Shaping a minibinder for a bacterial Fis family regulator

The starting design is a helical minibinder of 91 residues, modelled with its first helix lying across a Fis family transcriptional regulator from bacteria. All structures and binding effects here are predictions, and experiments might show something different.

Target: MNNDLTDQVMTKEELLERAKTLATPIDFENLIADGILKKKGAGYVILDMNRLPEHAKSQIIGCSEGTVKFSKSTKSAQKLVDKLSK

Starting binder: HNNLNRSEKLISIAFIMIEVIRSLVLSGEKDKLDKKLVAEFTKKFDAGEYDKISIEVYKKLFAQARKIVKSKKLLRRITAAERLLEEVENQ

The two are predicted to dock like this:
């Protein structure tokens, strides 16, 4: 019975990598100043997807009325990083 | 096989679910998922309660997502998450 590796759930190393990415703060002020994001209500309009940093793309967790919402769990994600690093 | 404990399996499932939600947000199809179930998942994910989301919520959301997602890679990740859910239920 062969379960191949291509649709594997994440290894511990992958979990750590994803947690580190989730824990990486998004510099919203600079992204807005650079014309990459625009603040709209409780969310953001992505004006330039190609210039949006990869850690910010990875933190997209929802949308509402043409805007996207980013993860607010940076602090909790850092705790997970610490736990997985042991 | 992988030696993930129960909590790590649930965290892995949560990260696969967020990958699914992000993909549907970017394709404009997120509203095809049950809003209440997505909100329940998102609330706990944002609170950092990565291993506290209900198995039933996942089963329903992954079943809905499978009907929407076209990416073979993402469908395979959904299948992997569903297998992990079965493992967690049997522990």
């Amino acid at each position: 019975m062969n379960n191949d590796l291509t649709d594997q759930v994440m290894t511990k190393e992958e979990l750590l990598e994803r947690a580190k990415t989730l824990a990486t703060p998004i510099d919203f002020e600079n992204l807005i100043a650079d014309g990459i994001l625009k603040k709209k209500g409780a969310g953001y309009v992505i004006l330039d997807m190609n210039r949006l940093p990869e850690h910010a793309k990875s933190q997209i967790i929802g949308c509402s009325e043409g805007t996207v919402k980013f993860s607010k769990s940076t602090k909790s994600a850092q705790k997970l990083v610490d736990k997985l690093s042991k | 096989h992988n030696n993930l404990n129960r909590s790590e399996k649930l965290i892995s499932i949560a990260f696969i679910m967020i990958e699914v939600i992000r993909s549907l947000v970017l394709s404009g199809e997120k509203d095809k998922l049950d809003k209440k179930l997505v909100a329940e998942f998102t609330k706990k994910f944002d609170a950092g309660e990565y291993d506290k989301i209900s198995i039933e919520v996942y089963k329903k959301l992954f079943a809905q997502a499978r009907k929407i997602v076209k990416s073979k890679k993402l469908l395979r990740r959904i299948t992997a998450a569903e297998r992990l859910l079965e493992e967690v239920e049997n522990q």

On the binder's first helix, Ile11 and Phe15 rest against a helical target patch that includes Leu80, while Ile18, Arg22 and Val25 follow the target from Ser58 to Cys63. Further along the binder, Phe45 and Tyr50 meet target Leu22. Each trial alters the baseline, the best design so far, and substitutions are always in the binder.

Would glutamine in place of Arg76, with arginine in place of Ala80, strengthen the binder's grip?

Result: No, predicted binding stays roughly where it was. Both sit on the fourth helix. Gln76 gives up a faint touch on target Asp7, while Arg80 hydrogen bonds to the backbone of target Gln8, where alanine only packed, and reaches Val9. The pair is not kept.

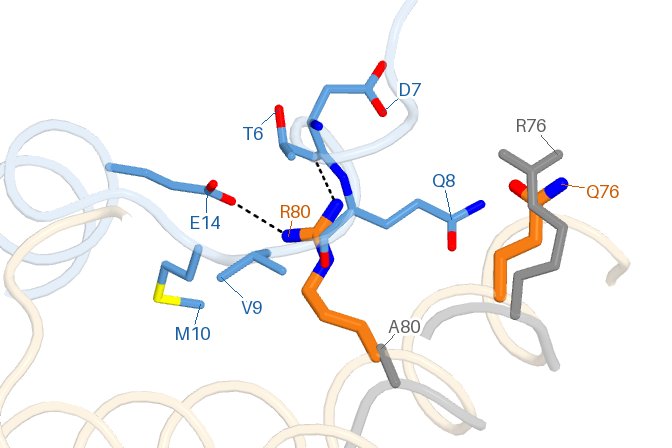
Gln76 and Arg80 near target Asp7, Gln8 and Val9, with old side chains gray, new ones orange and target residues blue. Only one of the repeated predictions is pictured each time, with dashes for its possible hydrogen bonds; some don't hold up in repeat predictions, and the text doesn't count them.

Can I order asparagine in place of Arg76 without worrying about losing binding?

Result: Yes, predicted binding holds steady. The shorter, neutral side chain rests on target Gln8 instead of grazing Asp7, suggesting that this charge matters little. The baseline stays.

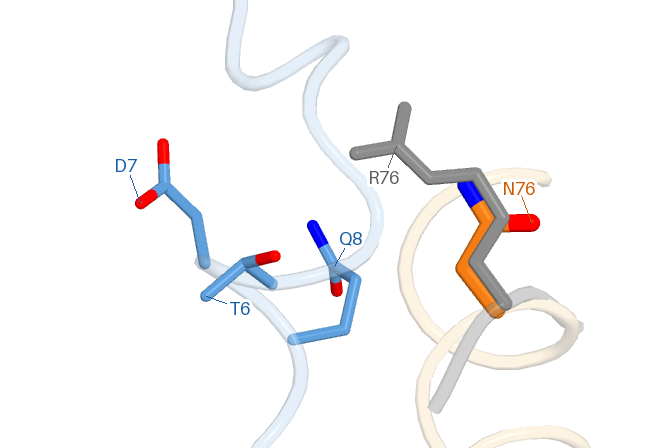
Asparagine in place of Arg76, with target Thr6, Asp7 and Gln8.

Does leucine in place of Ile18 make the binder stick better?

Result: Yes, it improves predicted binding. Both side chains lie against Ile61 on a target strand, but now binder Ile21 joins in, and binder Glu8 and Asp46 settle against target Leu15 and Lys72. Leucine branches farther from the backbone and suits helices better, which may help its neighbors seat. Leu18 enters the baseline.

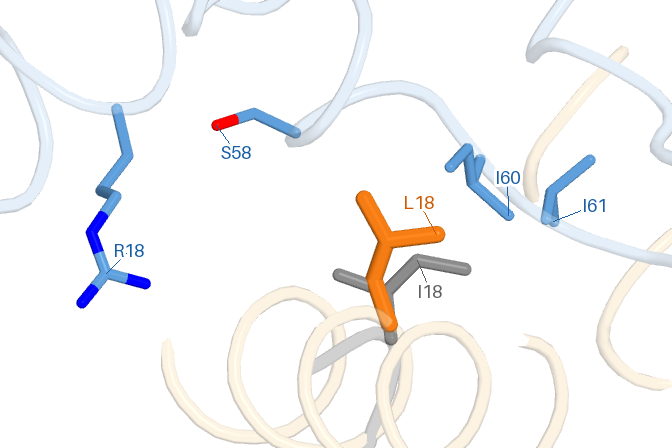
Leucine in place of Ile18, with target Ser58, Ile60 and Ile61.

Does glutamate in place of Ser7 confer improved recognition of the target?

Result: No, predicted recognition is about the same. Early in the first helix, serine hardly reaches target Lys83, whereas glutamate forms a salt bridge with it. Charge pairs exposed to water often earn little, which may apply here. Ser7 stays.

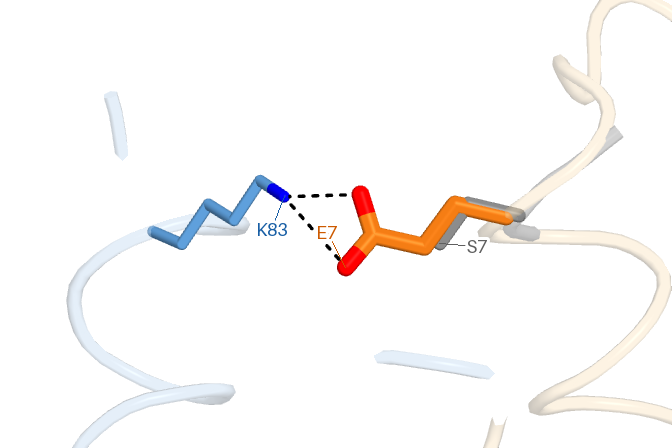
Glutamate in place of Ser7, with target Lys83.

Would phenylalanine in place of Leu18 strengthen the grip?

Result: No, the predicted grip is far weaker. The ring keeps target Ile61 and adds Leu22, Gln59 and Ser71, but binder Glu8, Ser12 and Lys30 lose their packing on target Leu15, Met10 and Cys63. The extra bulk probably shifts the whole helix. Leu18 stays.

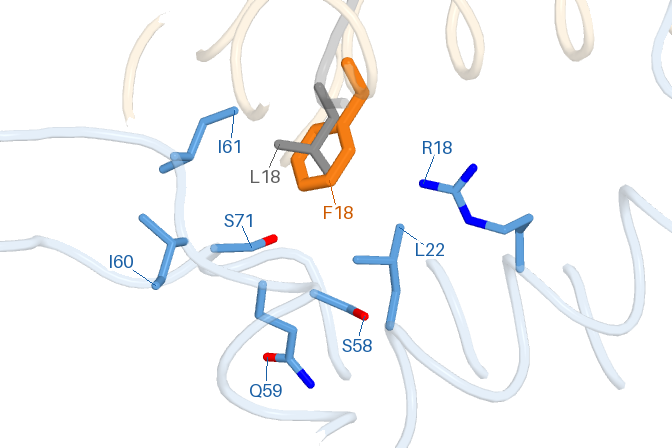
Phenylalanine in place of Leu18, with target Leu22, Gln59, Ile61 and Ser71.

Can I order lysine in place of Arg76 without losing binding?

Result: Yes, binding is expected to hold steady. Arginine lies against target Gln8 in this baseline, while lysine merely brushes Leu5, Thr6 and Asp7. The position again looks tolerant, and the baseline is unchanged.

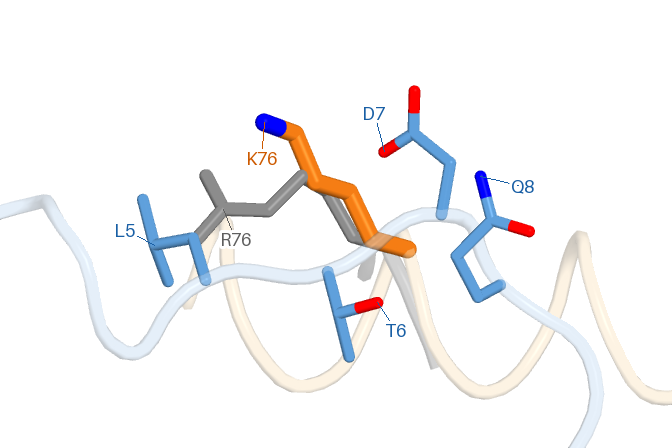
Lysine in place of Arg76, with target Leu5 through Gln8.

Does proline in place of Leu18 make the binder stick better?

Result: No, it makes predicted binding much worse. Proline still touches target Ile61, but binder Val25 leaves target Ile60 and binder Tyr50 loses its packing on target Ser73. Lacking a backbone amide hydrogen, proline likely distorts the helix. It is dropped.

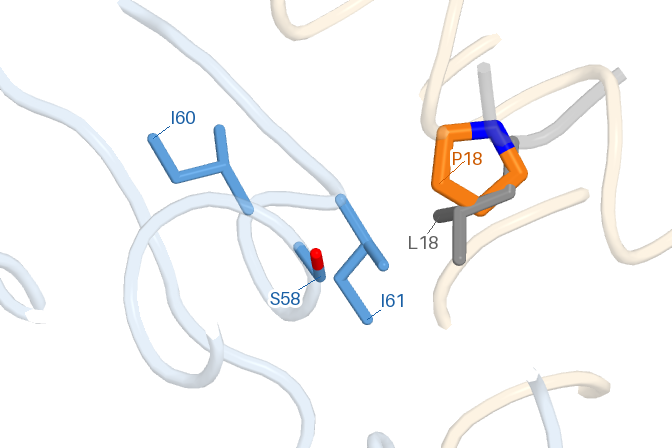
Proline in place of Leu18, with target Ser58, Ile60 and Ile61.

Does tyrosine in place of Asp46, with glutamate in place of Arg77, improve recognition?

Result: No, predicted recognition worsens sharply. On the second helix, Asp46 hydrogen bonded to the backbone of target Lys72. Tyrosine moves onto target Ile61 and Ser71 instead, and binder Leu18 and Ile21 lose Ile61. On the fourth helix, Glu77 turns a like-charge encounter with target Arg18 into a salt bridge, but binder Glu19 loses its own bridge there. Both newcomers may displace useful neighbors, so the blame cannot be divided. Neither is kept.

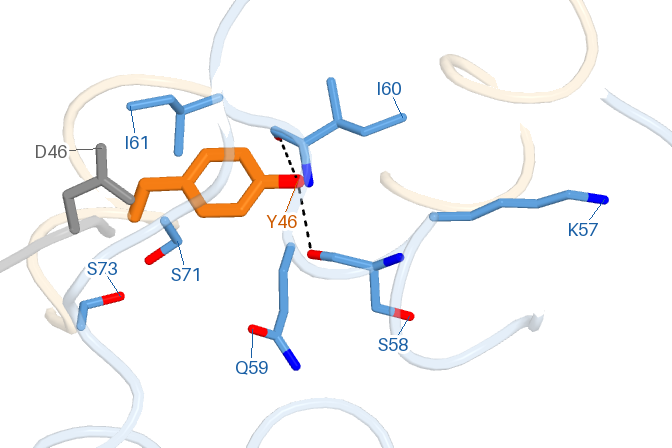
Tyrosine in place of Asp46, with target Ile61, Ser71 and Ser73.

Would glycine in place of Ile11 strengthen the grip?

Result: No, it greatly weakens the modelled grip. Isoleucine packs against target Leu15 and Leu80, which glycine scarcely reaches, and binder Phe45 also slips off target Ile61. Removing the side chain probably leaves a hydrophobic gap and loosens the first helix. Ile11 stays.

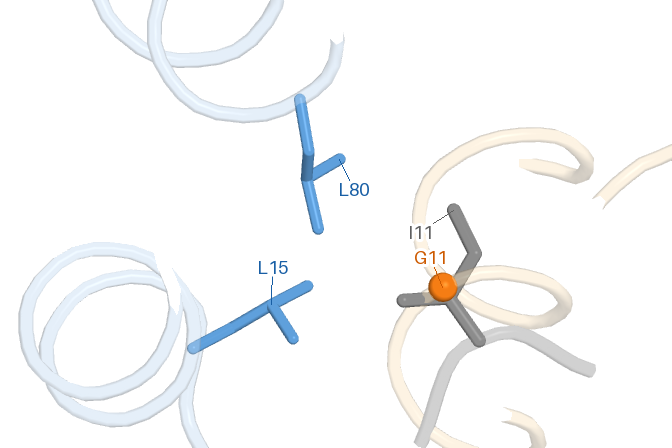
Glycine in place of Ile11, with target Leu15 and Leu80.

Can I order arginine in place of Leu4, with tyrosine in place of Arg22, without losing binding?

Result: No, predicted binding drops steeply. In the binder's opening loop, Arg4 trades leucine's packing on target Lys12 for a hydrogen bond to the Met10 backbone. Tyr22 meets target Lys57 and Ile60, as arginine did. Between them, binder Glu8, Ser12 and Phe15 lose packing on target Leu15, Met10 and Ala19. Either substitution could be responsible, and both are dropped.

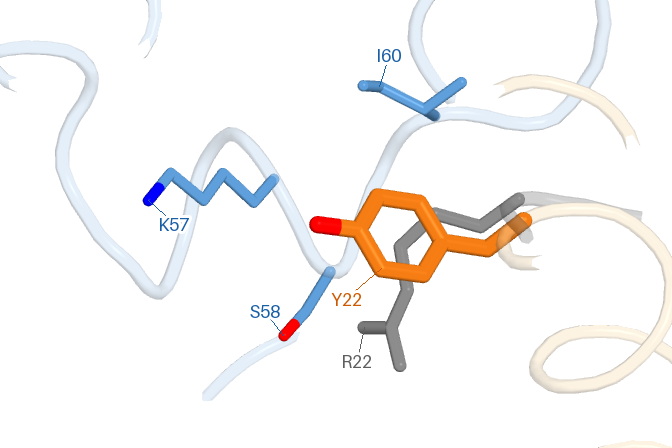
Tyrosine in place of Arg22, with target Lys57, Ser58 and Ile60.

Does lysine in place of Val25 make the binder stick better?

Result: No, predicted binding is far worse. Late in the first helix, valine nestles against target Ile60, Gly62 and Cys63. Lysine loses Gly62, and binder Ile21 comes off target Ile61. A long, charged side chain seems ill suited to this largely nonpolar spot. Val25 stays.

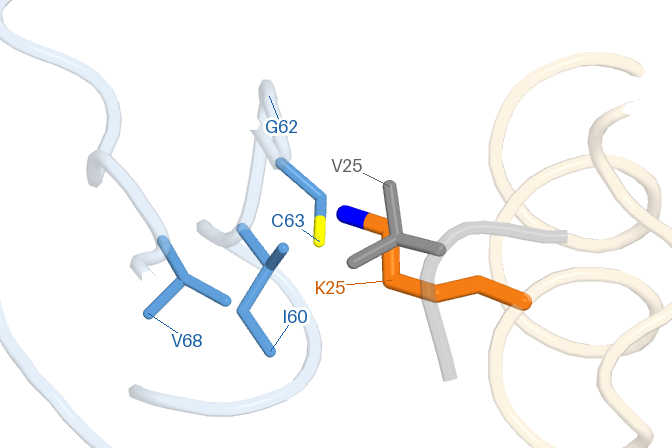
Lysine in place of Val25, with target Ile60, Gly62, Cys63 and Val68.

Does serine in place of Arg22 confer improved recognition?

Result: Yes, predicted recognition improves. Serine keeps target Ile60 and lets go of Lys57. Binder Leu26 now reaches Ile60 too, and binder Arg76 forms a salt bridge with target Asp7. Removing a bulky positive side chain beside a target lysine plausibly lets the helix settle closer. Ser22 joins Leu18 in the baseline.

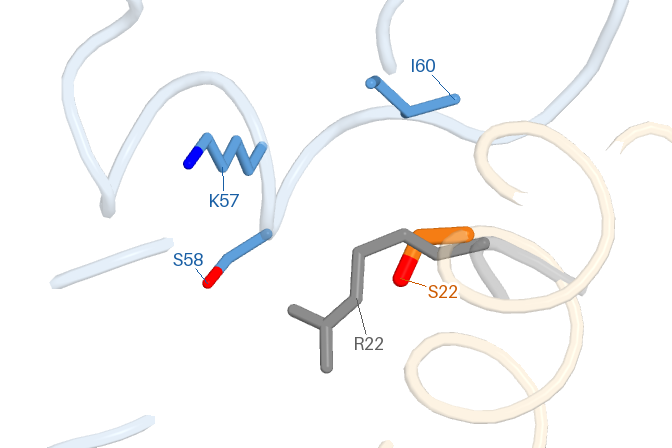
Serine in place of Arg22, with target Lys57, Ser58 and Ile60.

Would glutamate in place of Thr42 strengthen the grip?

Result: No, predicted binding hardly moves. Either side chain leans from the second helix onto target Ile61, so glutamate's carbon stem apparently does threonine's job. Thr42 stays.

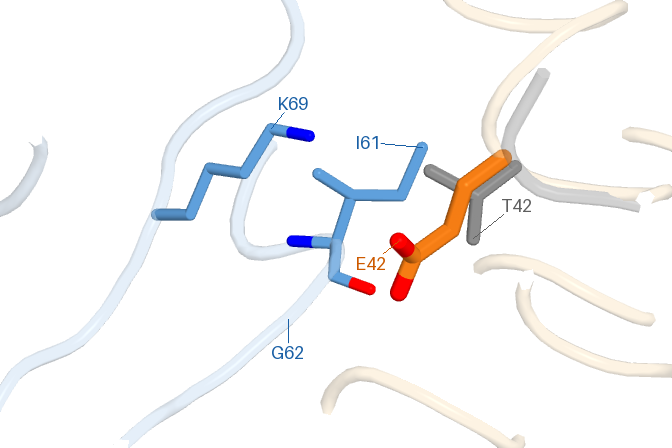
Glutamate in place of Thr42, with target Ile61, Gly62 and Lys69.

Can I order leucine in place of Asn3, with glutamate in place of Thr42, without losing binding?

Result: Yes, the prediction says binding should hold steady. Position 3, in the opening loop, makes no lasting target contact either way. Glu42 keeps target Ile61 and this time forms a salt bridge with Lys69, without evident benefit. The baseline stands.

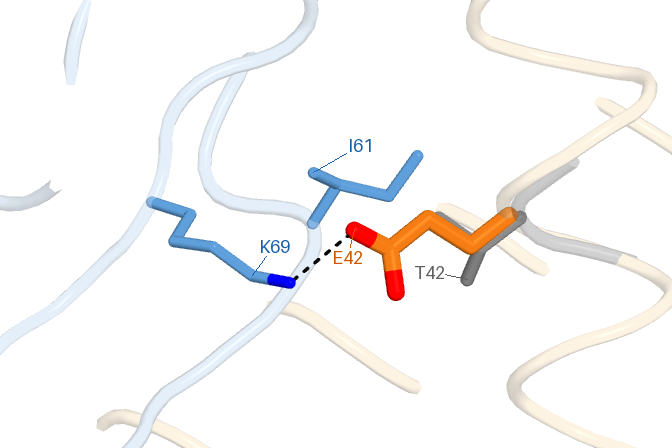
Glutamate in place of Thr42, with target Ile61 and Lys69.

Does alanine in place of Val25, with lysine in place of Arg76, make the binder stick better?

Result: No, it makes predicted binding worse. Alanine retains target Cys63 but loses Ile60, Gly62 and Val68, while Lys76 gives up the salt bridge to target Asp7. Lost packing at position 25 is the likelier cause, since Lys76 alone was tolerated, though in a baseline without that bridge. Neither is kept.

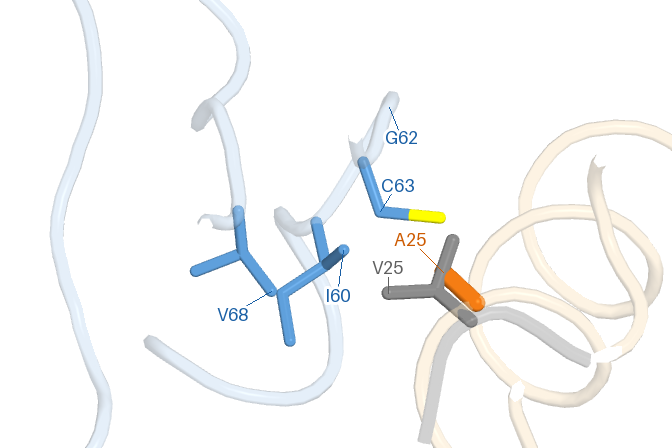
Alanine in place of Val25, with target Ile60, Gly62, Cys63 and Val68.

Does lysine in place of Ser7, with leucine in place of Ser12, improve recognition?

Result: Yes, predicted recognition improves. On the first helix, Ser12 packed only on target Met10, whereas leucine also covers Glu14 and Leu15, and binder Leu84 now reaches Met10. Lys7 brings a like charge near target Lys83, where serine had no stable contact. Leucine's broader packing is the more plausible source of the gain, but neither substitution was tried alone. Both enter the baseline.

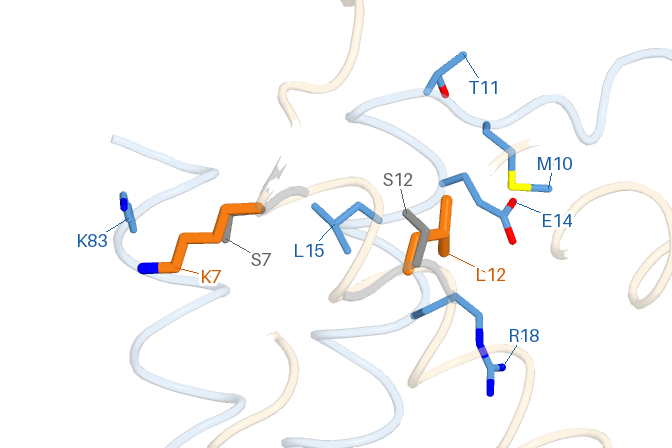
Lysine in place of Ser7 and leucine in place of Ser12, with target Met10, Glu14, Leu15 and Lys83.

The best design carries Lys7, Leu12, Leu18 and Ser22. It is predicted to bind far better than the start, with a confidently modelled interface.

Final binder: HNNLNRKEKLILIAFIMLEVISSLVLSGEKDKLDKKLVAEFTKKFDAGEYDKISIEVYKKLFAQARKIVKSKKLLRRITAAERLLEEVENQ

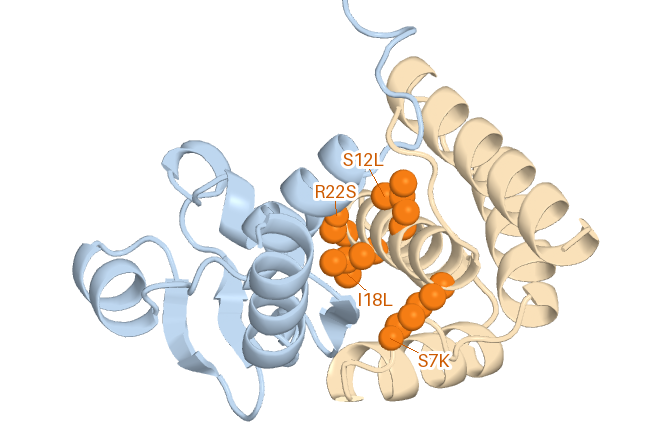
The final complex, with the target pale blue, the binder pale orange and side chains that differ from the start as orange spheres.

The predictions favor an intact first helix with a well-fitted hydrophobic face. On the binder, that means Ile11 against target Leu15 and Leu80, probably leucine at 12 over target Met10, leucine at 18 on target Ile61, a small residue at 22 beside target Ile60, and valine at 25 against target Gly62 and Cys63. Binder Phe15, Phe45 and Tyr50 provide aromatic packing around target Leu22, though they were never varied, and Asp46 is best left with its hydrogen bond to target Lys72.

Binder positions 7, 42 and 76 look more forgiving, and salt bridges added at 7 and 42 bring no clear predicted gain. The models argue against glycine at 11, phenylalanine or proline at 18, and lysine or probably alanine at 25, along with bulky additions that crowd existing partners off target Ile61.